# Editing a minibinder against a Noviherbaspirillum DUF1484 protein

The target, a DUF1484 domain-containing protein or one domain of it: MEINRIKQQLARVEQSIEFAREMCERNTQKQICASLRSLNRESAQLKYSLADTRHDEAFRNYGEHLRDTGEFLMRSSERLQHKDTRSALVQLHDELFVLADYLQ

The starting minibinder, 82 residues long: MTLAQRIIEALAELGFRLAEEGKSEDQIENRVSAAQKRNRPAIAEARRREKGISGPASNSAVSPYEGKSAAEILALIEDLDD

Structure prediction before any mutation:
């Protein structure tokens, strides 16, 4: 497990969350905004876990959770008409899967 | 579509249905987050079976969602929320 790579990817995920929140708020997609708020709290928890230097089973389980969240966002994006919001969610999905791969 | 994917599809549908019902962002977050948390073990078990990894469960390894469509799973999720 490469901690520096994970930290860099988490920063990319956080930027993608913020961009998706902006698009979601602009287009009044409150069900998506709600999910992005939950994901934002979870990303903060991961940062805390990385500082704690415990890396084993918790990180693998968290990686699986990130894949589930990414699929959830992808399924949600397919239901939207707004290109900006859909594109933001697809990008976030891709960044989440990269992060999940690093945590395996 | 795998069982894990059907459960995840049902959870996404729940969010959209709550928005259609006029629920607030806070209400949607609370309801969907709780449903996701409640169903996390079922998703994890479904993924383990997809990979052929034996689970720790014995005797009652059958998911309550086995053999159900995403729409049927959503109905079960909504029933538990009430």
């Amino acid at each position: 497990m490469e901690i520096n790579r994970i930290k860099q990817q988490l920063a990319r995920v956080e930027q993608s969350i913020e961009f998706a929140r902006e698009m979601c708020e602009r287009n009044t997609q409150k069900q998506i905004c709600a999910s992005l708020r939950s994901l934002n709290r979870e990303s903060a928890q991961l940062k805390y876990s990385l500082a704690d230097t415990r890396h084993d089973e918790a990180f693998r389980n968290y990686g699986e959770h990130l894949r589930d969240t990414g699929e959830f966002l992808m399924r949600s994006s397919e239901r939207l008409q707004h290109k900006d919001t859909r594109s933001a969610l697809v990008q976030l999905h891709d960044e989440l899967f990269v992060l999940a791969d690093y945590l395996q | 579509m795998t069982l894990a994917q059907r459960i995840i599809e049902a959870l996404a549908e729940l969010g959209f249905r709550l928005a259609e019902e006029g629920k607030s962002e806070d209400q949607i977050e609370n309801r969907v987050s709780a449903a996701q948390k409640r169903n996390r073990p079922a998703i994890a078990e479904a993924r383990r079976r997809e990979k052929g990894i034996s689970g720790p469960a014995s005797n009652s390894a059958v998911s309550p969602y086995e053999g159900k469509s995403a729409a049927e799973i959503l109905a079960l999720i909504e029933d538990l929320d009430d």

The site spans two helical stretches of the target, one around K30 to R41 and the other around H65 to L80. It mixes nonpolar side chains (I32, F72, L80) with basic (R37, R41, R75, R79) and acidic ones (D68, E71). The binder meets it mainly with helices 1 and 2.

All binding verdicts here come from predictions, with structures and outcomes alike computed rather than measured. Each candidate edits the binder and is compared with the template, the best design so far.

Candidate 1. F16K leaves the binder likely looser than the template in the prediction. Binder F16, on helix 1, rests against target Q31, I32, S76, R79 and L80, bridging both stretches. Lysine gives up that packing and brings a positive charge close to R79, so lost burial and repulsion may both contribute.

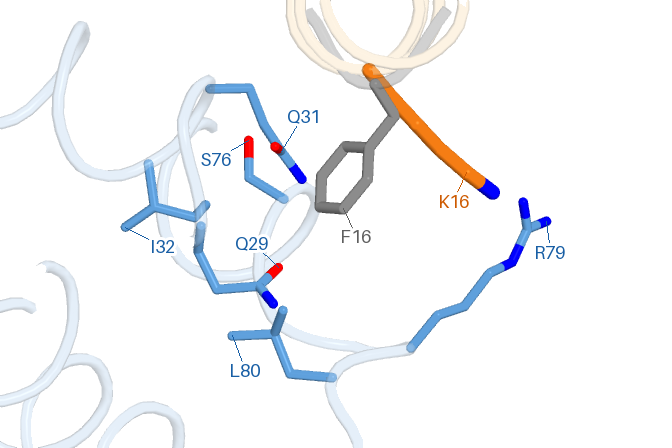
F16K near target Q31, I32, S76, R79 and L80, with the old side chain gray, the new one orange and target residues blue. Only one of the repeated predictions is pictured each time, with dashes for its possible hydrogen bonds; only those that persist from model to model count as bonds in the text.

Candidate 2. The R47Y variant is dropped, predicted to bind far worse. Binder R47, on helix 2, forms salt bridges with target D68 and E71, which neutral tyrosine cannot do. The variant has no reliable modelled placement, so the loss of charge pairing is only a plausible cause.

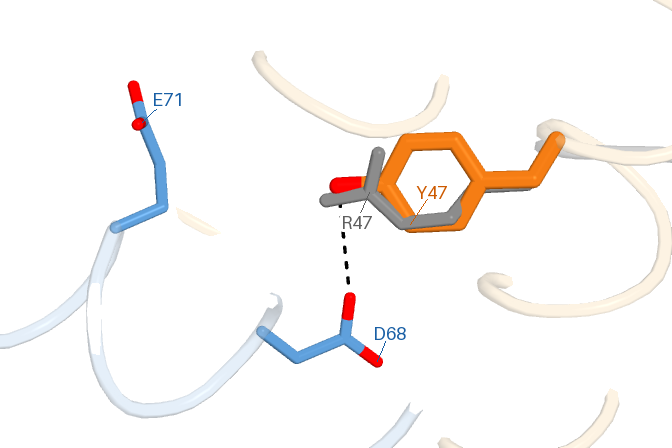
R47Y with target D68 and E71.

Candidate 3. Relative to the template, G22F is expected to bind far worse. Binder G22 lies in a loop and only grazes target K30. The variant cannot be positioned with confidence, leaving no contacts to interpret. The loop may need glycine's flexibility or lack room for a ring.

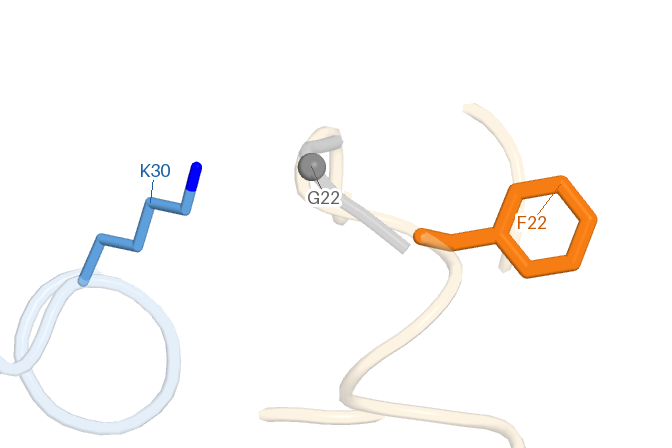
G22F near target K30, with the variant laid onto the earlier design's pose.

Candidate 4. With Q36M, the predicted outcome is a tighter binder. Binder Q36, on helix 2, hardly reaches target F72, whereas methionine settles against it. A flexible, nonpolar side chain probably covers the aromatic ring better than a polar amide does. Q36M enters the template.

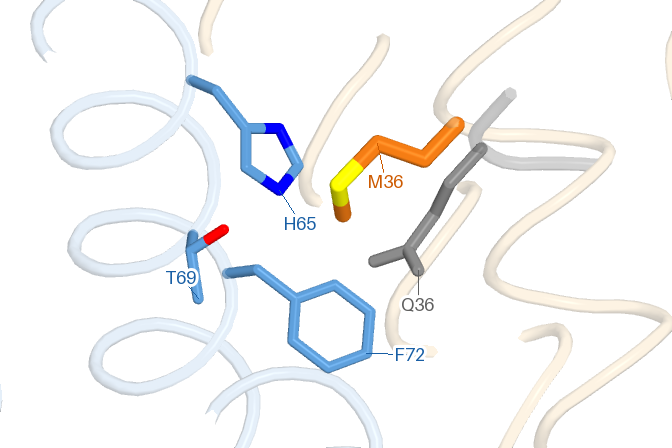
Q36M with target H65, T69 and F72.

Candidate 5. The E25S variant is set aside, with weaker predicted binding. Binder E25, on helix 2, lies along target C33, A34 and R37 and forms a salt bridge with R37. Serine hydrogen-bonds to R37, but this apparently cannot replace the longer side chain's packing and charge together.

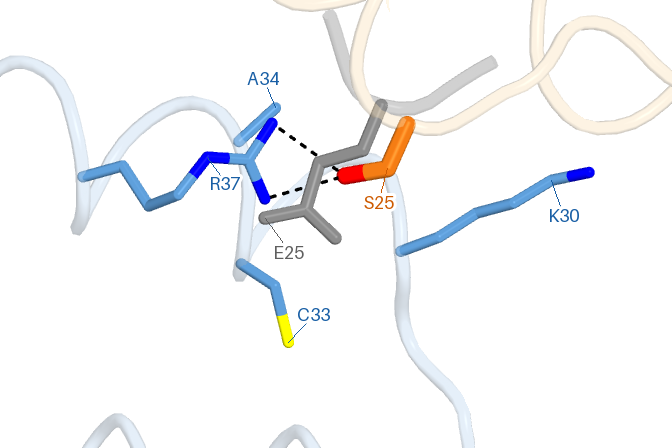
E25S with target K30, C33, A34 and R37.

Candidate 6. Against the template, Q5E+E25R is predicted to bind worse. On binder helix 1, Q5 just brushes target E71, while E5 pairs with target R75 but sits near E71's like charge. Binder R25 exchanges the bridge to R37 for one to the target's own E25, and binder E29 loses contacts with target R37 and S38. The new pairs evidently fall short, though neither edit is isolated.

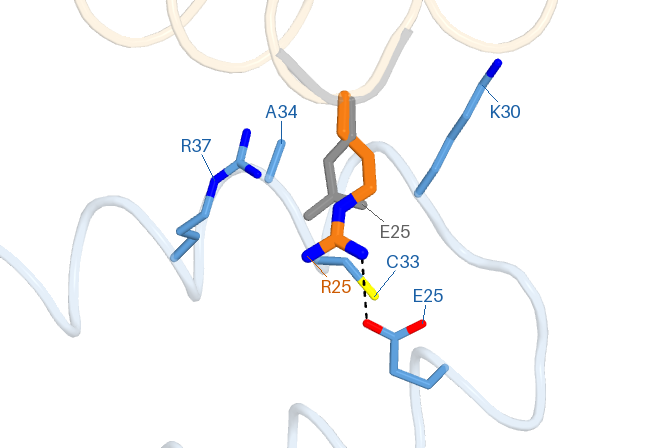
E25R with target E25, K30, C33, A34 and R37.

Candidate 7. A12M gives a binder modelled as looser than the template. Binder A12, on helix 1, packs only against target F72, and methionine extends to R75, S76 and R79 as well. However, binder F16 loses hold of target I32 and L80, suggesting that the long side chain disturbs its neighbour's fit.

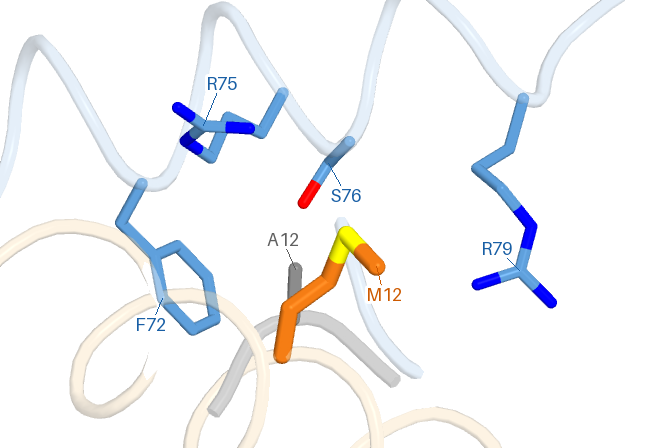
A12M with target F72, R75, S76 and R79.

Candidate 8. The E9Y variant is computed to bind worse and is dropped. In the template, binder E9 on helix 1 leans on target R75 and forms a salt bridge with R79. Tyrosine keeps only the R75 contact, which suggests that the negative charge is useful beside these arginines.

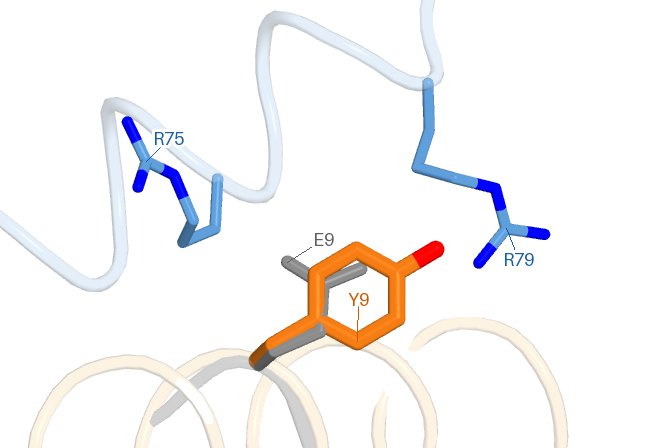
E9Y with target R75 and R79.

Candidate 9. Compared with the template, I8G+E9Y is expected to bind far worse. Besides the bridge lost at position 9, glycine on helix 1 removes nearly all of binder I8's packing against target E71 and F72. Binder L11 also loses F72. The setback exceeds that of E9Y alone, pointing to an added cost from lost coverage or a less stable helix.

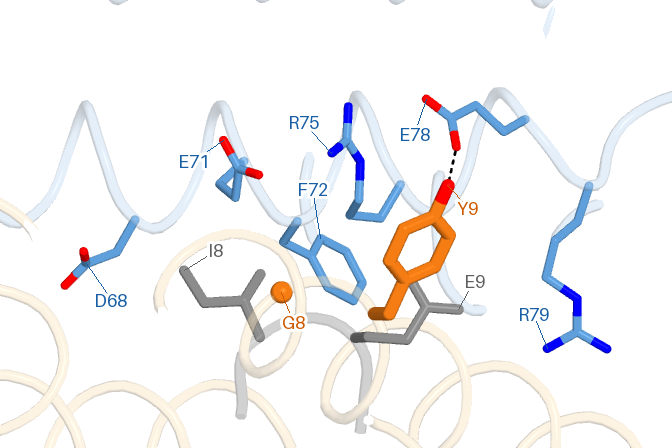
I8G+E9Y with target D68, E71, F72, R75 and R79.

Candidate 10. For F16E, the prediction is a far looser binder. Glutamate forms a salt bridge with target R79 but abandons all of the ring's packing. Since both charges fare poorly here, nonpolar bulk seems to matter more than matching the nearby arginine.

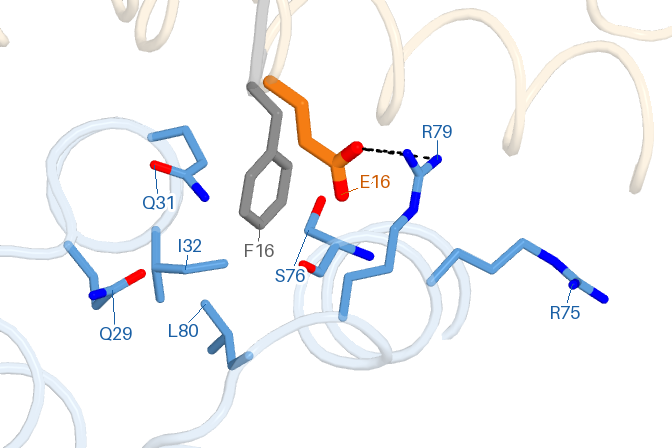
F16E with target Q31, I32, S76, R79 and L80.

Candidate 11. The I8Y+I28M variant is rejected, with much weaker predicted binding. Binder Y8 adds a hydrogen bond to target D68 and reaches R75. On helix 2, binder M28 keeps I28's contacts with target K30 and Q31 but loses A34. Binder A12 also leaves target F72, and F16 leaves I32. The new shapes may unsettle the fit, but blame cannot be divided between them.

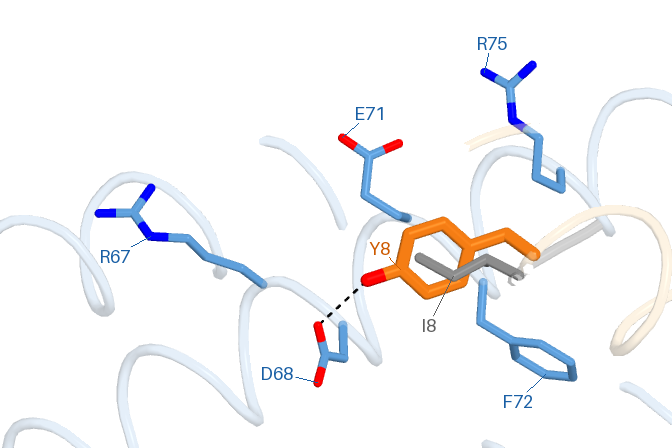
I8Y with target D68, E71, F72 and R75.

Candidate 12. Relative to the template, E25Y+E29I is predicted to bind far worse. Binder E29, on helix 2, pairs with target R37 and R41 and hydrogen-bonds to the S38 backbone. Isoleucine retains only packing against A34 and S38, while binder Y25 touches R37 without a charge to offer. Removing both acids probably serves this basic patch badly.

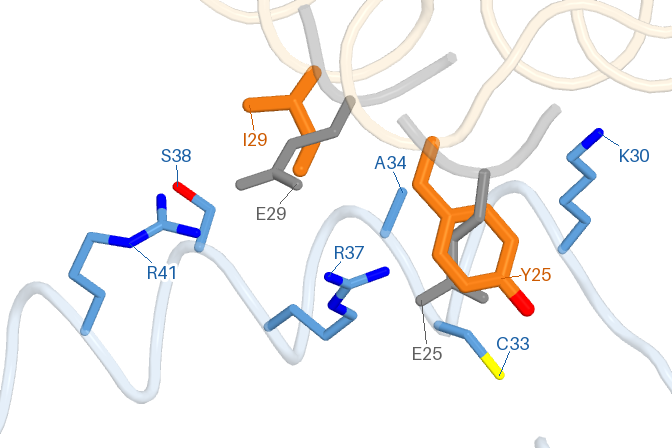
E25Y+E29I with target K30, C33, A34, R37, S38 and R41.

Candidate 13. A12V+Q27E yields a binder predicted to be tighter than the template. Valine reaches target F72, R75, S76 and R79, as methionine did, yet binder F16 keeps all its contacts. Binder E9 also gains a salt bridge with R75. Position 27, on helix 2, has no lasting target contact before or after. Compact filling at position 12 is the likelier explanation, though it is not tested alone. Both edits join Q36M in the template.

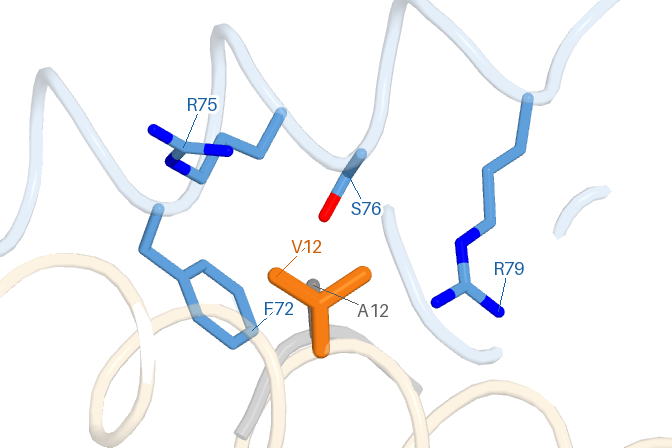
A12V with target F72, R75, S76 and R79.

Candidate 14. The R31K+D79A variant brings no real gain or loss in predicted binding. Binder positions 31 (helix 2) and 79 (helix 3) make no consistent contact with the target in either form, which fits the small effect. The template stays as it is.

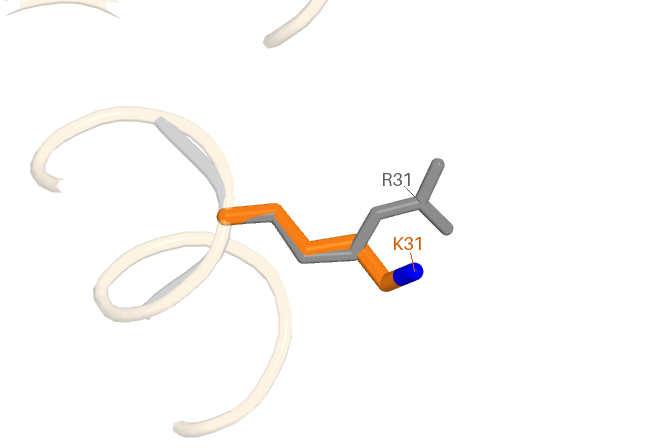
R31K, with no target residue close enough to be drawn.

Candidate 15. Against the template, E25F+R40Q is expected to bind about the same. Binder F25 loses the bridge to target R37 but covers K30, C33, A34 and R37. On helix 2, binder Q40 stays against target H65, trading R40's hydrogen bond with it for one to the N61 backbone. Broad packing may offset the missing charge while binder E29 remains, or the edits may cancel. Neither is kept.

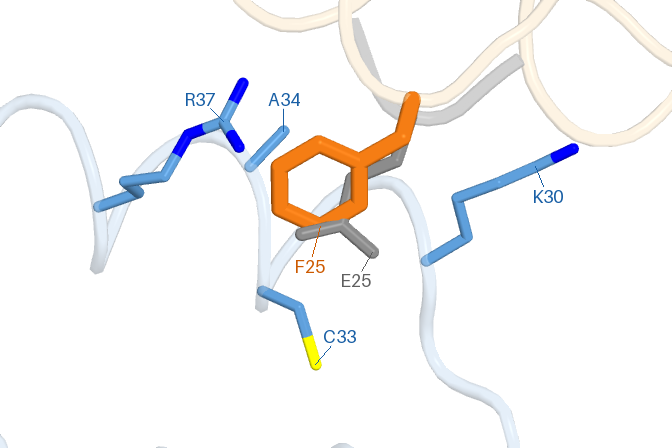
E25F with target K30, C33, A34 and R37.

Candidate 16. With V12I+F16K, the modelled binder is far looser. Binder I12 retains target F72 and R75 and gains a backbone hydrogen bond to Q31, but loses S76 and R79. Binder K16 again replaces ring packing with a like charge near R79. As F16K is unfavorable alone, this says little about isoleucine.

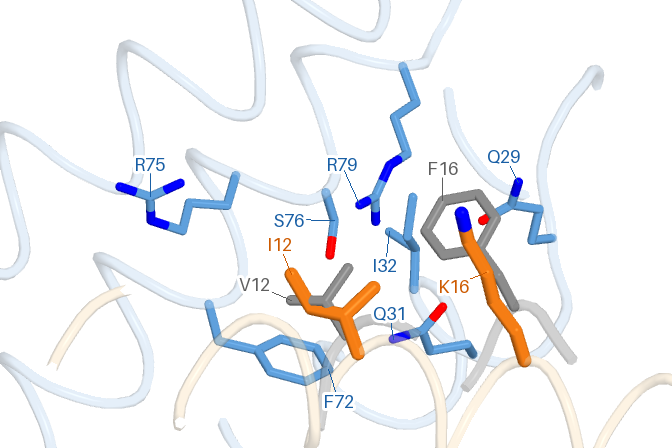
V12I+F16K with target Q31, I32, F72, R75, S76 and R79.

Candidate 17. The F16K+L76E variant is dropped, predicted to bind much worse. Binder position 76, on helix 3, has no stable target contact with either side chain. The missing ring at position 16 is the likely main cause, although replacing leucine with an acid could also affect the binder's fold.

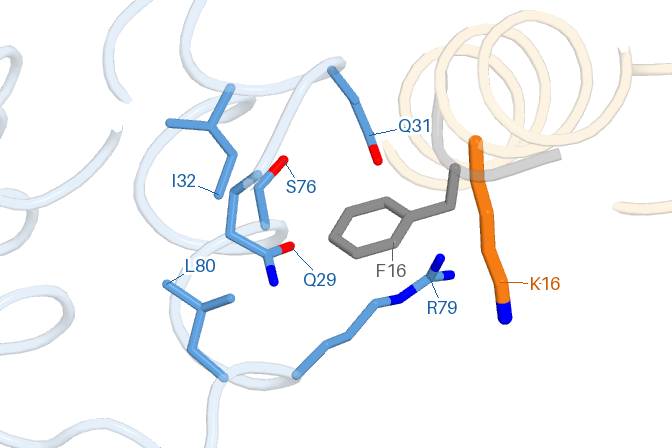
F16K with target Q31, I32, S76, R79 and L80.

Candidate 18. Compared with the template, F16K+M36L is computed to bind far worse. Binder K16 makes a backbone hydrogen bond to target Q31 but still faces R79's charge. Binder L36 loses methionine's contact with target F72 and merely skims D68. Two nonpolar contact points weaken together, so leucine's own cost is unknown.

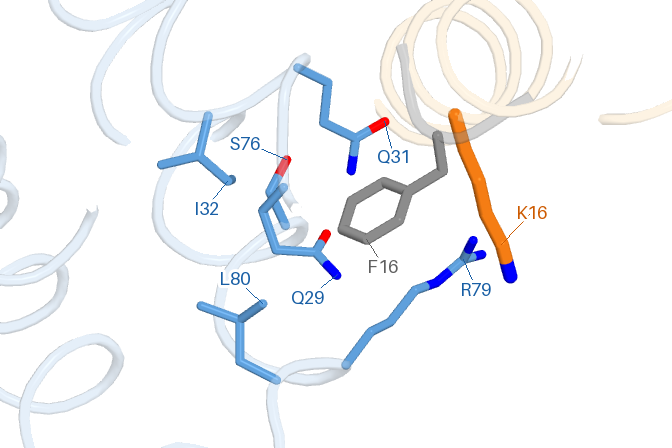
F16K with target Q31, I32, S76, R79 and L80.

Candidate 19. For I43K, the predicted outcome is a looser binder. Binder I43, on helix 2, scarcely meets target D68, while lysine forms salt bridges with D68 and E71. Meanwhile binder E13 loses packing against target R79, and F16 against I32. The contacts do not fully explain the result, though lysine may compete with binder R47 for the same acids.

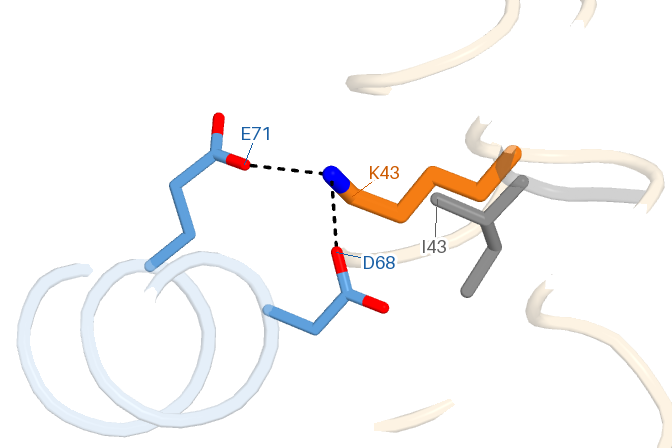
I43K with target D68 and E71.

The best design carries A12V+Q27E+Q36M and is predicted to bind better than the start, with a confidently modelled interface: MTLAQRIIEALVELGFRLAEEGKSEDEIENRVSAAMKRNRPAIAEARRREKGISGPASNSAVSPYEGKSAAEILALIEDLDD

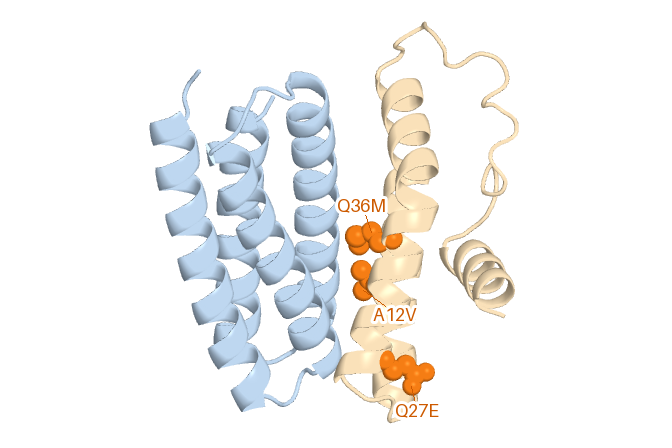
The final complex, with the target pale blue, the binder pale orange and side chains that differ from the start as orange spheres.

For this target, the predictions favor a nonpolar centre. Binder F16 supplies an aromatic ring between target I32 and L80, while binder I8, L11, V12, V32 and M36 gather around target F72. Position 12 appears to suit a compact side chain, and position 36 a flexible, nonpolar one.

Around that centre, they favor complementary charges: binder E9 and E13 toward target R75 and R79, binder E25, D26 and E29 toward the R37 and R41 patch, and binder R47 toward target D68 and E71. Position 25 may also accept phenylalanine, seen only alongside R40Q.

They disfavor a charge at binder position 16, methionine at 12, serine at 25, a ring at loop position 22, and removing both acids at 25 and 29. An extra salt bridge, as at position 43, is no guarantee of better predicted binding, so each new contact should be weighed against what the rest of the interface gives up.